A glutamate sits among the exposed leucines of a helix in the target, a response regulator receiver domain-containing protein, placing a negative charge beside a nonpolar patch. Against this mixed surface lies a helical minibinder of 81 residues. All structures and changes in binding described here come from computation, and none has been checked by experiment.

Target sequence: MTTETKINEKRKHRCVIVDDDPLLVELLEAYINDTPELTLVGSFNNASEAIQILSHEQKIDFLFLDIKMNGISGIEAAIKLRDTVKYLIFITAYSQYAMDAHQVNADQYLLKPVSYSKFISCLNGLLEKNNRQQRLS

Starting binder sequence: PDDDDELRRKFKELFKQFAKMYQELEDSEDDDERGRYLRERARRLLEFISRILSDKDGPFHNQDLRFLERSHKRLKEEMSQ

Co-folded model of the target and the binder:
């Protein structure tokens, strides 16, 4: 990498993880920590706590949300959080929930396990799409 | 340069290490909560490495290698407790 960091860095994207699977949470935390454009601002192991805390008008750029959790489902959490989140990304072990993800306007739907390659491709794809939309507006 | 070849070799070595670890946990047949946790964690990490290696041409990433090396160390320590 030969690019020098400039003094007027862009704002880091705020990330939240909601998943009751400790292994996935550890994995995503590591990926976010290794990605300079991102900062982890919250990690929750149940949807009810995430809903309660995130409703305080904090802007969230990326929400990584599991669909099948104990208690409230990820789909229900997404319905309650959609307006506070710019990019909604589901991460799940099952492919059959894609229609449910469409109902809540999810931006991406990733199958576990999630490699760094898939994680960063998802991130770059969403950020590139947003830049094009801003130019056209 | 040849980073992908070296990373592939390291992932293959980790696969062997996790496979041995998983086999040891299966052979123990501990059925308590700790035994089930350790086996399931080892199984999932082995599946993850298998998915990484199934892409024969890469790209392979140090981010995954570092995570797996740390996870192996932690799991090995937990098994010795």
């Amino acid at each position: 990498m030969t690019t020098e960091t400039k003094i007027n860095e862009k704002r880091k994207h705020r990330c939240v993880i909601v998943d009751d699977d400790p292994l996935l949470v550890e994995l995503l935390e590591a990926y976010i920590n290794d990605t300079p454009e991102l900062t982890l601002v919250g990690s929750f192991n149940n949807a009810s706590e995430a809903i309660q805390i995130l409703s305080h008008e904090q802007k969230i750029d990326f929400l990584f949300l599991d669909i099948k959790m104990n208690g409230i489902s990820g789909i229900e959490a997404a319905i309650k959080l959609r307006d506070t989140v710019k990019y909604l990304i589901f991460i799940t072990a099952y492919s059959q929930y894609a229609m449910d993800a469409h109902q809540v306007n999810a931006d991406q739907y990733l199958l576990k396990p999630v490699s760094y390659s898939k994680f960063i491709s998802c991130l770059n794809g969403l950020l590139e799409k947003n830049n094009r939309q801003q130019r056209l507006s | 340069p040849d980073d992908d070849d070296e990373l592939r070799r390291k992932f293959k070595e980790l696969f062997k290490q996790f496979a041995k670890m998983y086999q040891e946990l299966e052979d123990s047949e501990d059925d308590d909560e700790r035994g089930r946790y350790l086996r399931e964690r080892a199984r999932r990490l082995l599946e993850f490495i298998s998915r990484i290696l199934s892409d024969k041409d890469g790209p392979f990433h140090n981010q995954d290698l570092r995570f797996l090396e740390r996870s192996h160390k932690r799991l090995k320590e937990e098994m010795s407790q």

The binder meets the target mainly through its second and third helices. From helix 2, R41 and R44 form salt bridges with target E26 and D21, respectively, while R44 and L45 rest against target L23. F48 covers target L27, P113 and S115, and R51 lies against target P113. From helix 3, F67 contacts target L23, E26 and L27, and R74 also pairs with that glutamate. At the other end of the site, binder Q63, D64, R66 and the loop residue H61 meet a patch formed by target Y31, D34, Y116 and S117. Each round mutates the running best, which at first is this starting design.

Round 1 introduces R44H in helix 2, and predicted affinity decreases sharply. The arginine reaches along target L23 to the carboxylate of D21. Histidine is shorter and mostly uncharged, so it probably cannot maintain that salt bridge, although the variant has no reliable bound structure in which to check.

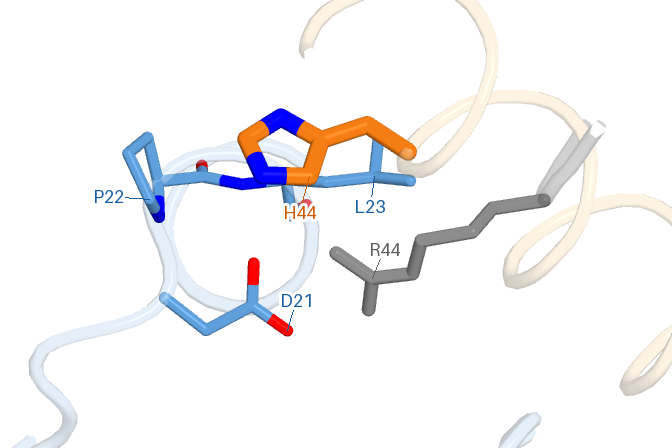
R44H is overlaid on the earlier pose, with the old side chain in gray, the new one in orange, and target D21, P22 and L23 in blue. Here and below, any dashes link polar atoms that lie close in one sampled model; a bond that most other predictions lack is treated as absent in the text.

In round 2, R41S, a turn earlier on the same helix, is computed to be strongly unfavorable. Serine has neither the charge nor the reach to replace the salt bridge to target E26. That loss is a plausible cause, but the placement of the mutant is uncertain.

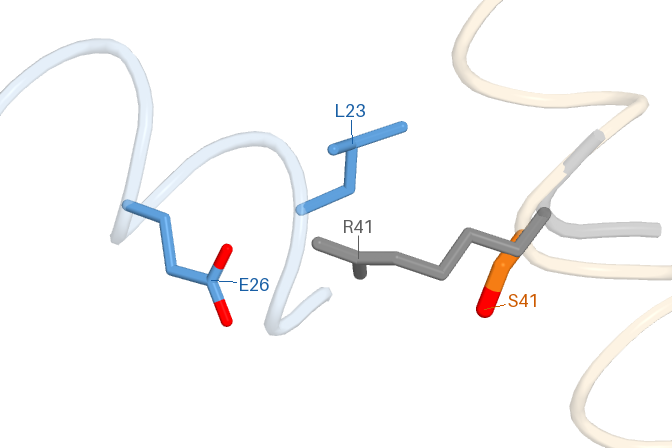
R41S is superimposed on the earlier pose beside target L23 and E26.

Round 3 makes F67M in helix 3 and comes out far behind in the prediction. The phenylalanine lies across target L23, E26 and L27. The methionine's contacts cannot be assigned with confidence, but a thin, flexible chain may cover this surface less well than a broad, rigid ring.

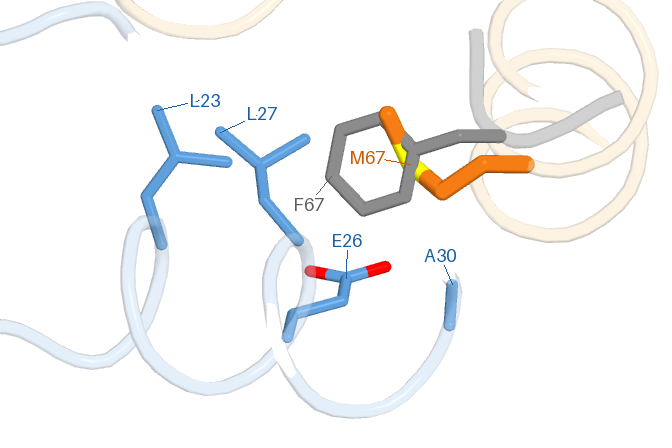
F67M is shown with target L23, E26, L27 and A30.

Round 4 combines R41K and R51Y in helix 2, a pair expected to reduce affinity greatly. Lysine keeps the charge that faces target E26, whereas tyrosine puts a bulky ring where arginine lay against target P113, close to the like charge of K118. No dependable binding arrangement emerges, and this round cannot separate the two effects.

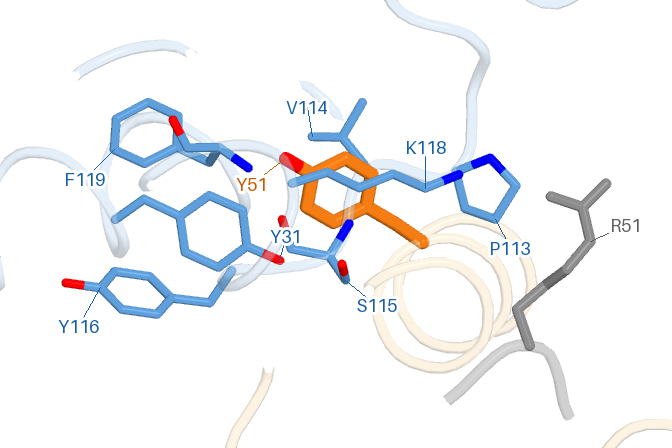
R51Y is overlaid on the earlier pose near target Y31, P113, Y116 and K118.

With R44M and R70K in round 5, predicted affinity again decreases steeply. Methionine cannot form the salt bridge to target D21, while binder R70, in helix 3, only grazes target A30 to begin with. The new contacts are unresolved. Round 1 makes the loss of R44 the likelier cause, though R70K may contribute.

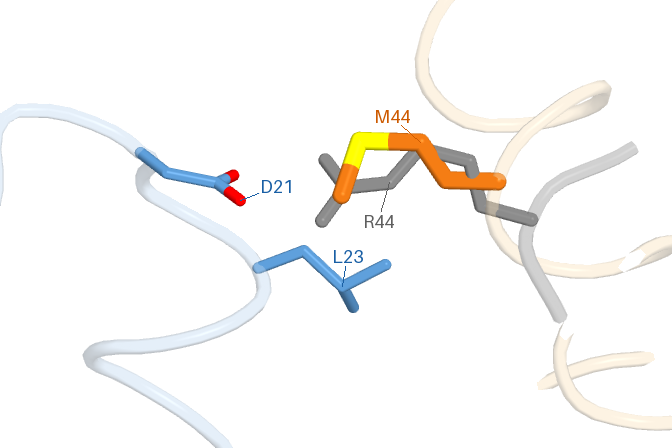
R44M is placed on the earlier pose next to target D21 and L23.

Round 6 tests E47D in helix 2, which is computed to be highly unfavorable. The mutation keeps the charge and removes a single methylene from a residue with no persistent target contact, yet the model no longer places the binder reliably. The contacts do not explain this result.

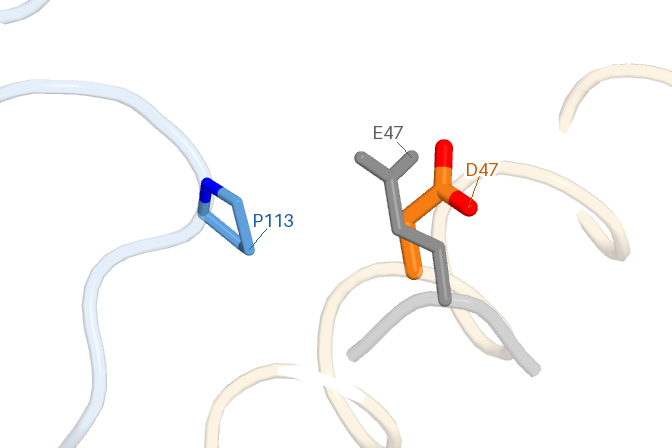
E47D is superimposed on the earlier pose near target P113.

In round 7, A42T in helix 2 comes out ahead in the prediction. Neither alanine nor threonine makes lasting contact with the target, so the interface offers no direct explanation. An indirect effect on the helix that presents R41 and R44 is possible. The A42T design becomes the running best.

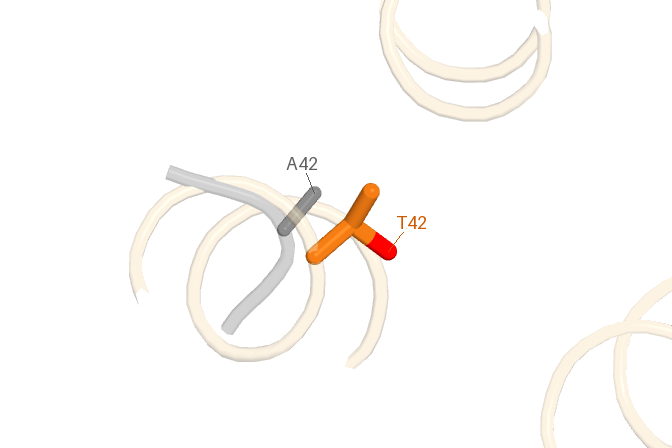
A42T is shown with no target residue close enough to draw.

Round 8 adds D64S and F67M in helix 3, and together they are expected to reduce affinity severely. Binder D64 hydrogen-bonds to target Y31 and to the backbone of Y116, a span that the shorter serine may be unable to bridge. The mutant's position on the target is unclear, and because F67M was already costly alone, the share due to D64S is unknown.

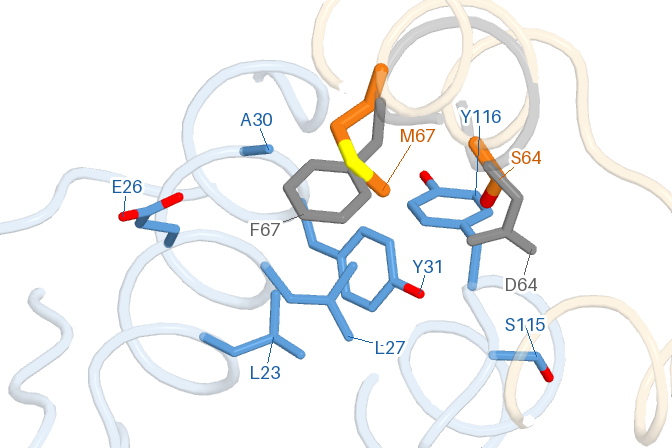
D64S and F67M are overlaid on the earlier pose with target residues including L23, L27, Y31 and Y116.

Round 9 brings L45F to helix 2, and predicted affinity decreases. Both side chains rest against target L23. The larger ring finds no new partner, which suggests that leucine already suits the available space.

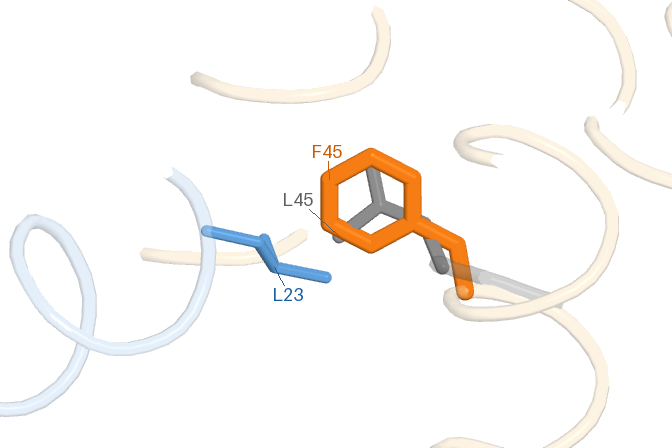
L45F is shown beside target L23.

Round 10 pairs R41Y with F67I and falls far behind the running best in the prediction. Tyrosine touches target L23 but trades the salt bridge with E26 for a hydrogen bond. Isoleucine keeps target L27 and shifts from L23 and E26 to A30 and Y31. Binder R44 also comes near the like charge of target K112. Either the lost charge pair or the rearranged packing could be responsible.

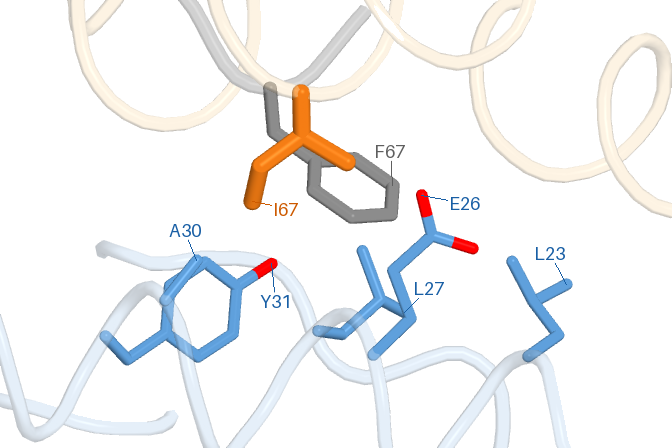
F67I is shown among target L23, E26, L27, A30 and Y31.

In round 11, R66H and F67V in helix 3 are computed to be very unfavorable. Histidine gives up the salt bridge to target D34, and valine retains target E26 and L27 but no longer reaches L23. Binder Q63 gains a hydrogen bond to target D34, and R44 again approaches target K112. Neither mutation is isolated, but the result fits a preference for the full ring at position 67.

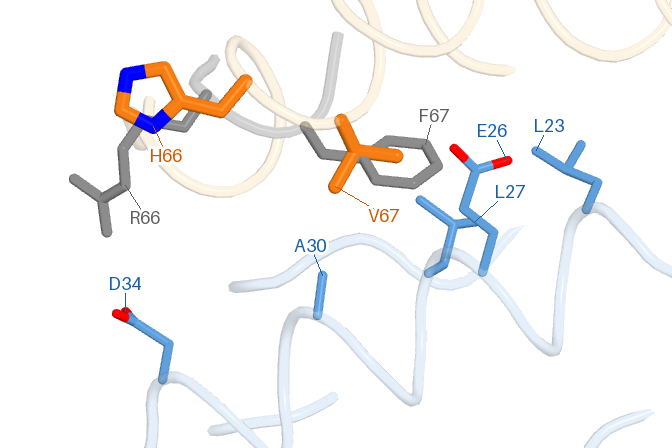
R66H and F67V appear with target L23, E26, L27, A30 and D34.

Round 12 makes R41K alone, and predicted affinity is essentially unchanged. Lysine preserves the salt bridge to target E26, so a positive charge on a long chain seems to be what matters here. This also casts suspicion on R51Y in round 4, although that variant lacked A42T. The running best keeps R41.

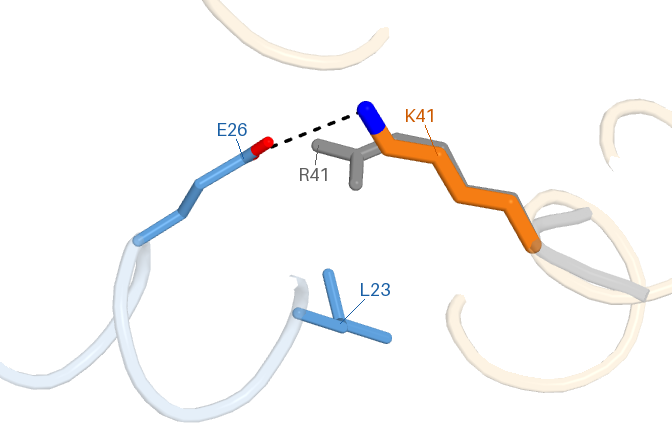
R41K is shown with target L23 and E26.

In round 13, L75I in helix 3 comes out about level in the prediction. Neither isomer engages the target steadily, which is consistent with a neutral exchange, and L75 stays.

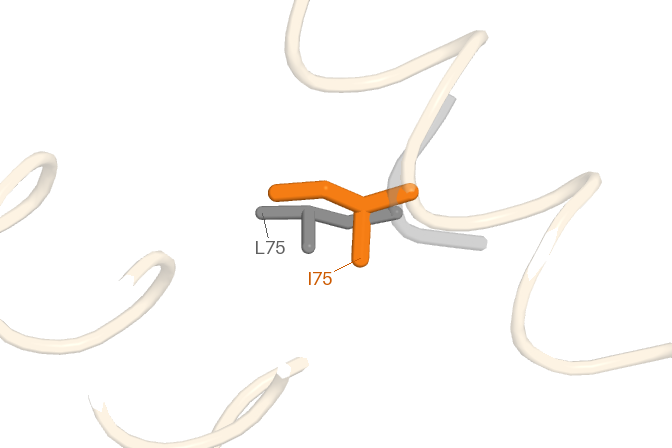
L75I is shown without any target residue in drawing range.

Round 14 combines F48L in helix 2 with Q63I in helix 3, and predicted affinity increases. Leucine keeps target L27 and P113 while releasing S115. Isoleucine retains the glutamine's contacts with target D34 and Y116 and adds A30 and Y31. Binder D64 now also rests against target Y31, while R44 sits near target K112. Better nonpolar packing around the target's tyrosines may explain the gain, but neither mutation can be credited alone. Both join A42T in the running best.

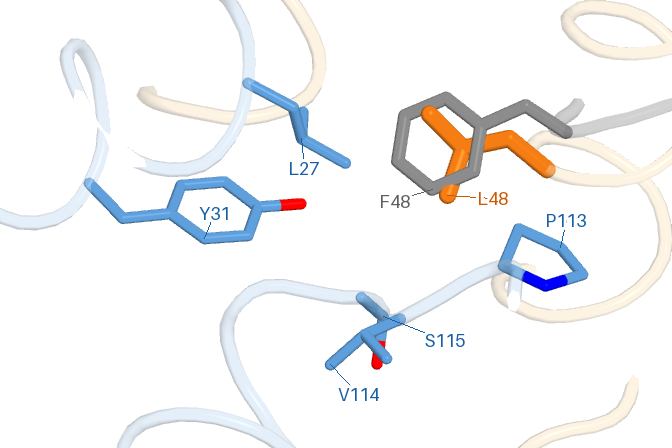
F48L is shown with target L27, Y31, P113, V114 and S115.

Round 15 introduces R51L in helix 2, which is expected to reduce affinity by a wide margin. In the running best, this arginine both lies against target P113 and hydrogen-bonds to its backbone. A leucine side chain cannot donate that bond, a possible reason why the variant finds no well-defined place on the target.

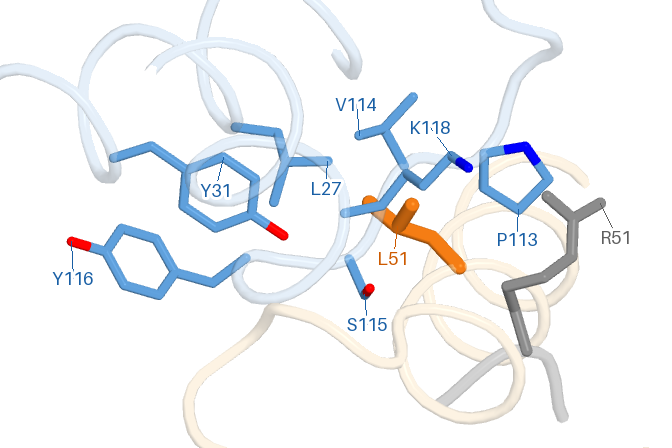
R51L is laid onto the earlier pose near target residues including P113, V114, Y116 and K118.

In round 16, R66L in helix 3 is computed to be favorable. The salt bridge to target D34 disappears and leucine makes no stable contact in its place, so the contacts do not account for the gain. Exposed salt bridges often contribute little because water competes for both partners, and that may apply here. R66L is carried forward.

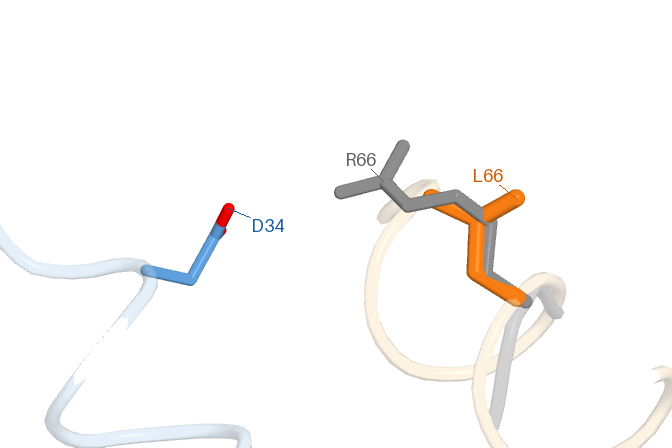
R66L is shown near target D34.

Round 17 joins R44M in helix 2 with S71R in helix 3 and comes out behind in the prediction. Methionine touches target L23 and P113 and avoids the like charge of K112, but loses the salt bridge to D21. Where serine had no regular partner, R71 contacts target L23 and pairs with E26. Binder L48 also gains target S115, and R51 a hydrogen bond to the backbone of target K112. These additions may fail to repay the loss at target D21, especially as E26 already pairs with binder R41 and R74.

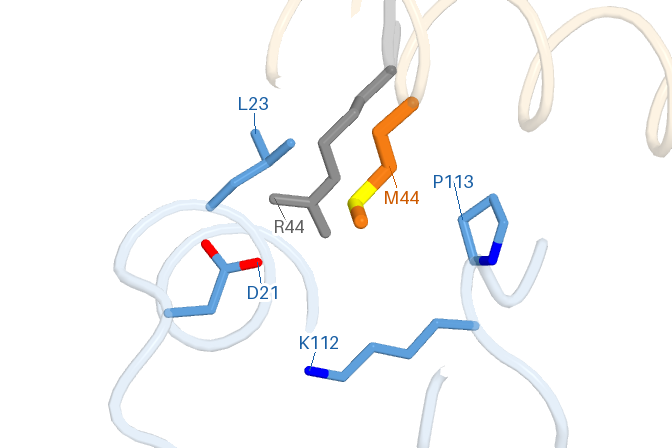
R44M is shown with target D21, L23, K112 and P113.

Round 18 makes R9M in helix 1 and Y37H in helix 2, leaving predicted affinity about the same. Neither position is in sustained contact with the target before or after, and neither mutation is kept.

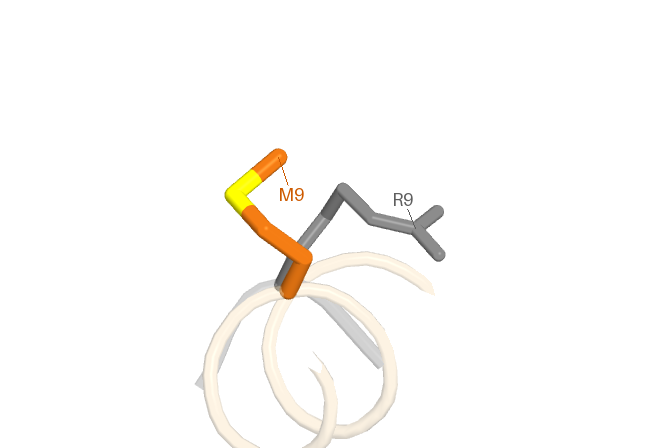
R9M is shown with no target residue near enough to include.

The best design overall carries A42T, F48L, Q63I and R66L. It comes out far ahead of the starting design in the prediction, and its interface is modeled with confidence.

Final binder sequence: PDDDDELRRKFKELFKQFAKMYQELEDSEDDDERGRYLRERTRRLLELISRILSDKDGPFHNIDLLFLERSHKRLKEEMSQ

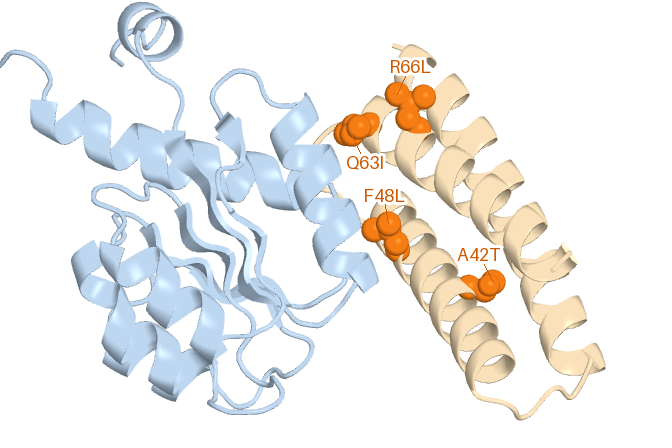
The final complex is shown with the target in pale blue, the binder in pale orange, and the side chains that differ from the start as orange spheres.

For this target, the predictions favor a nonpolar center bordered by well-placed polar groups. Target L23, L27 and P113 are best covered by phenylalanine at binder position 67 and leucines at 45 and 48, with L48 supported only in combination with I63, which lies against target A30, Y31 and Y116. Long, positive side chains suit the acidic edge: arginine at 44 for target D21, and arginine or lysine at 41 for target E26. Arginine at 51 and aspartate at 64 supply hydrogen bonds to the target backbone, although D64 is never changed alone. Binder H61 and R74 also remain in the interface, but their importance is untested.

The predictions disfavor removing the positive charge at 41 or 44, replacing the ring at 67 with a smaller nonpolar chain, enlarging L45 to phenylalanine, and putting leucine at 51. They also prefer threonine at 42, glutamate at 47 and leucine at 66, for reasons the contacts leave open. Not every available charge pair needs to be made: the modeled binder appears to depend on its salt bridges to target D21 and E26, yet it can do without the one to D34.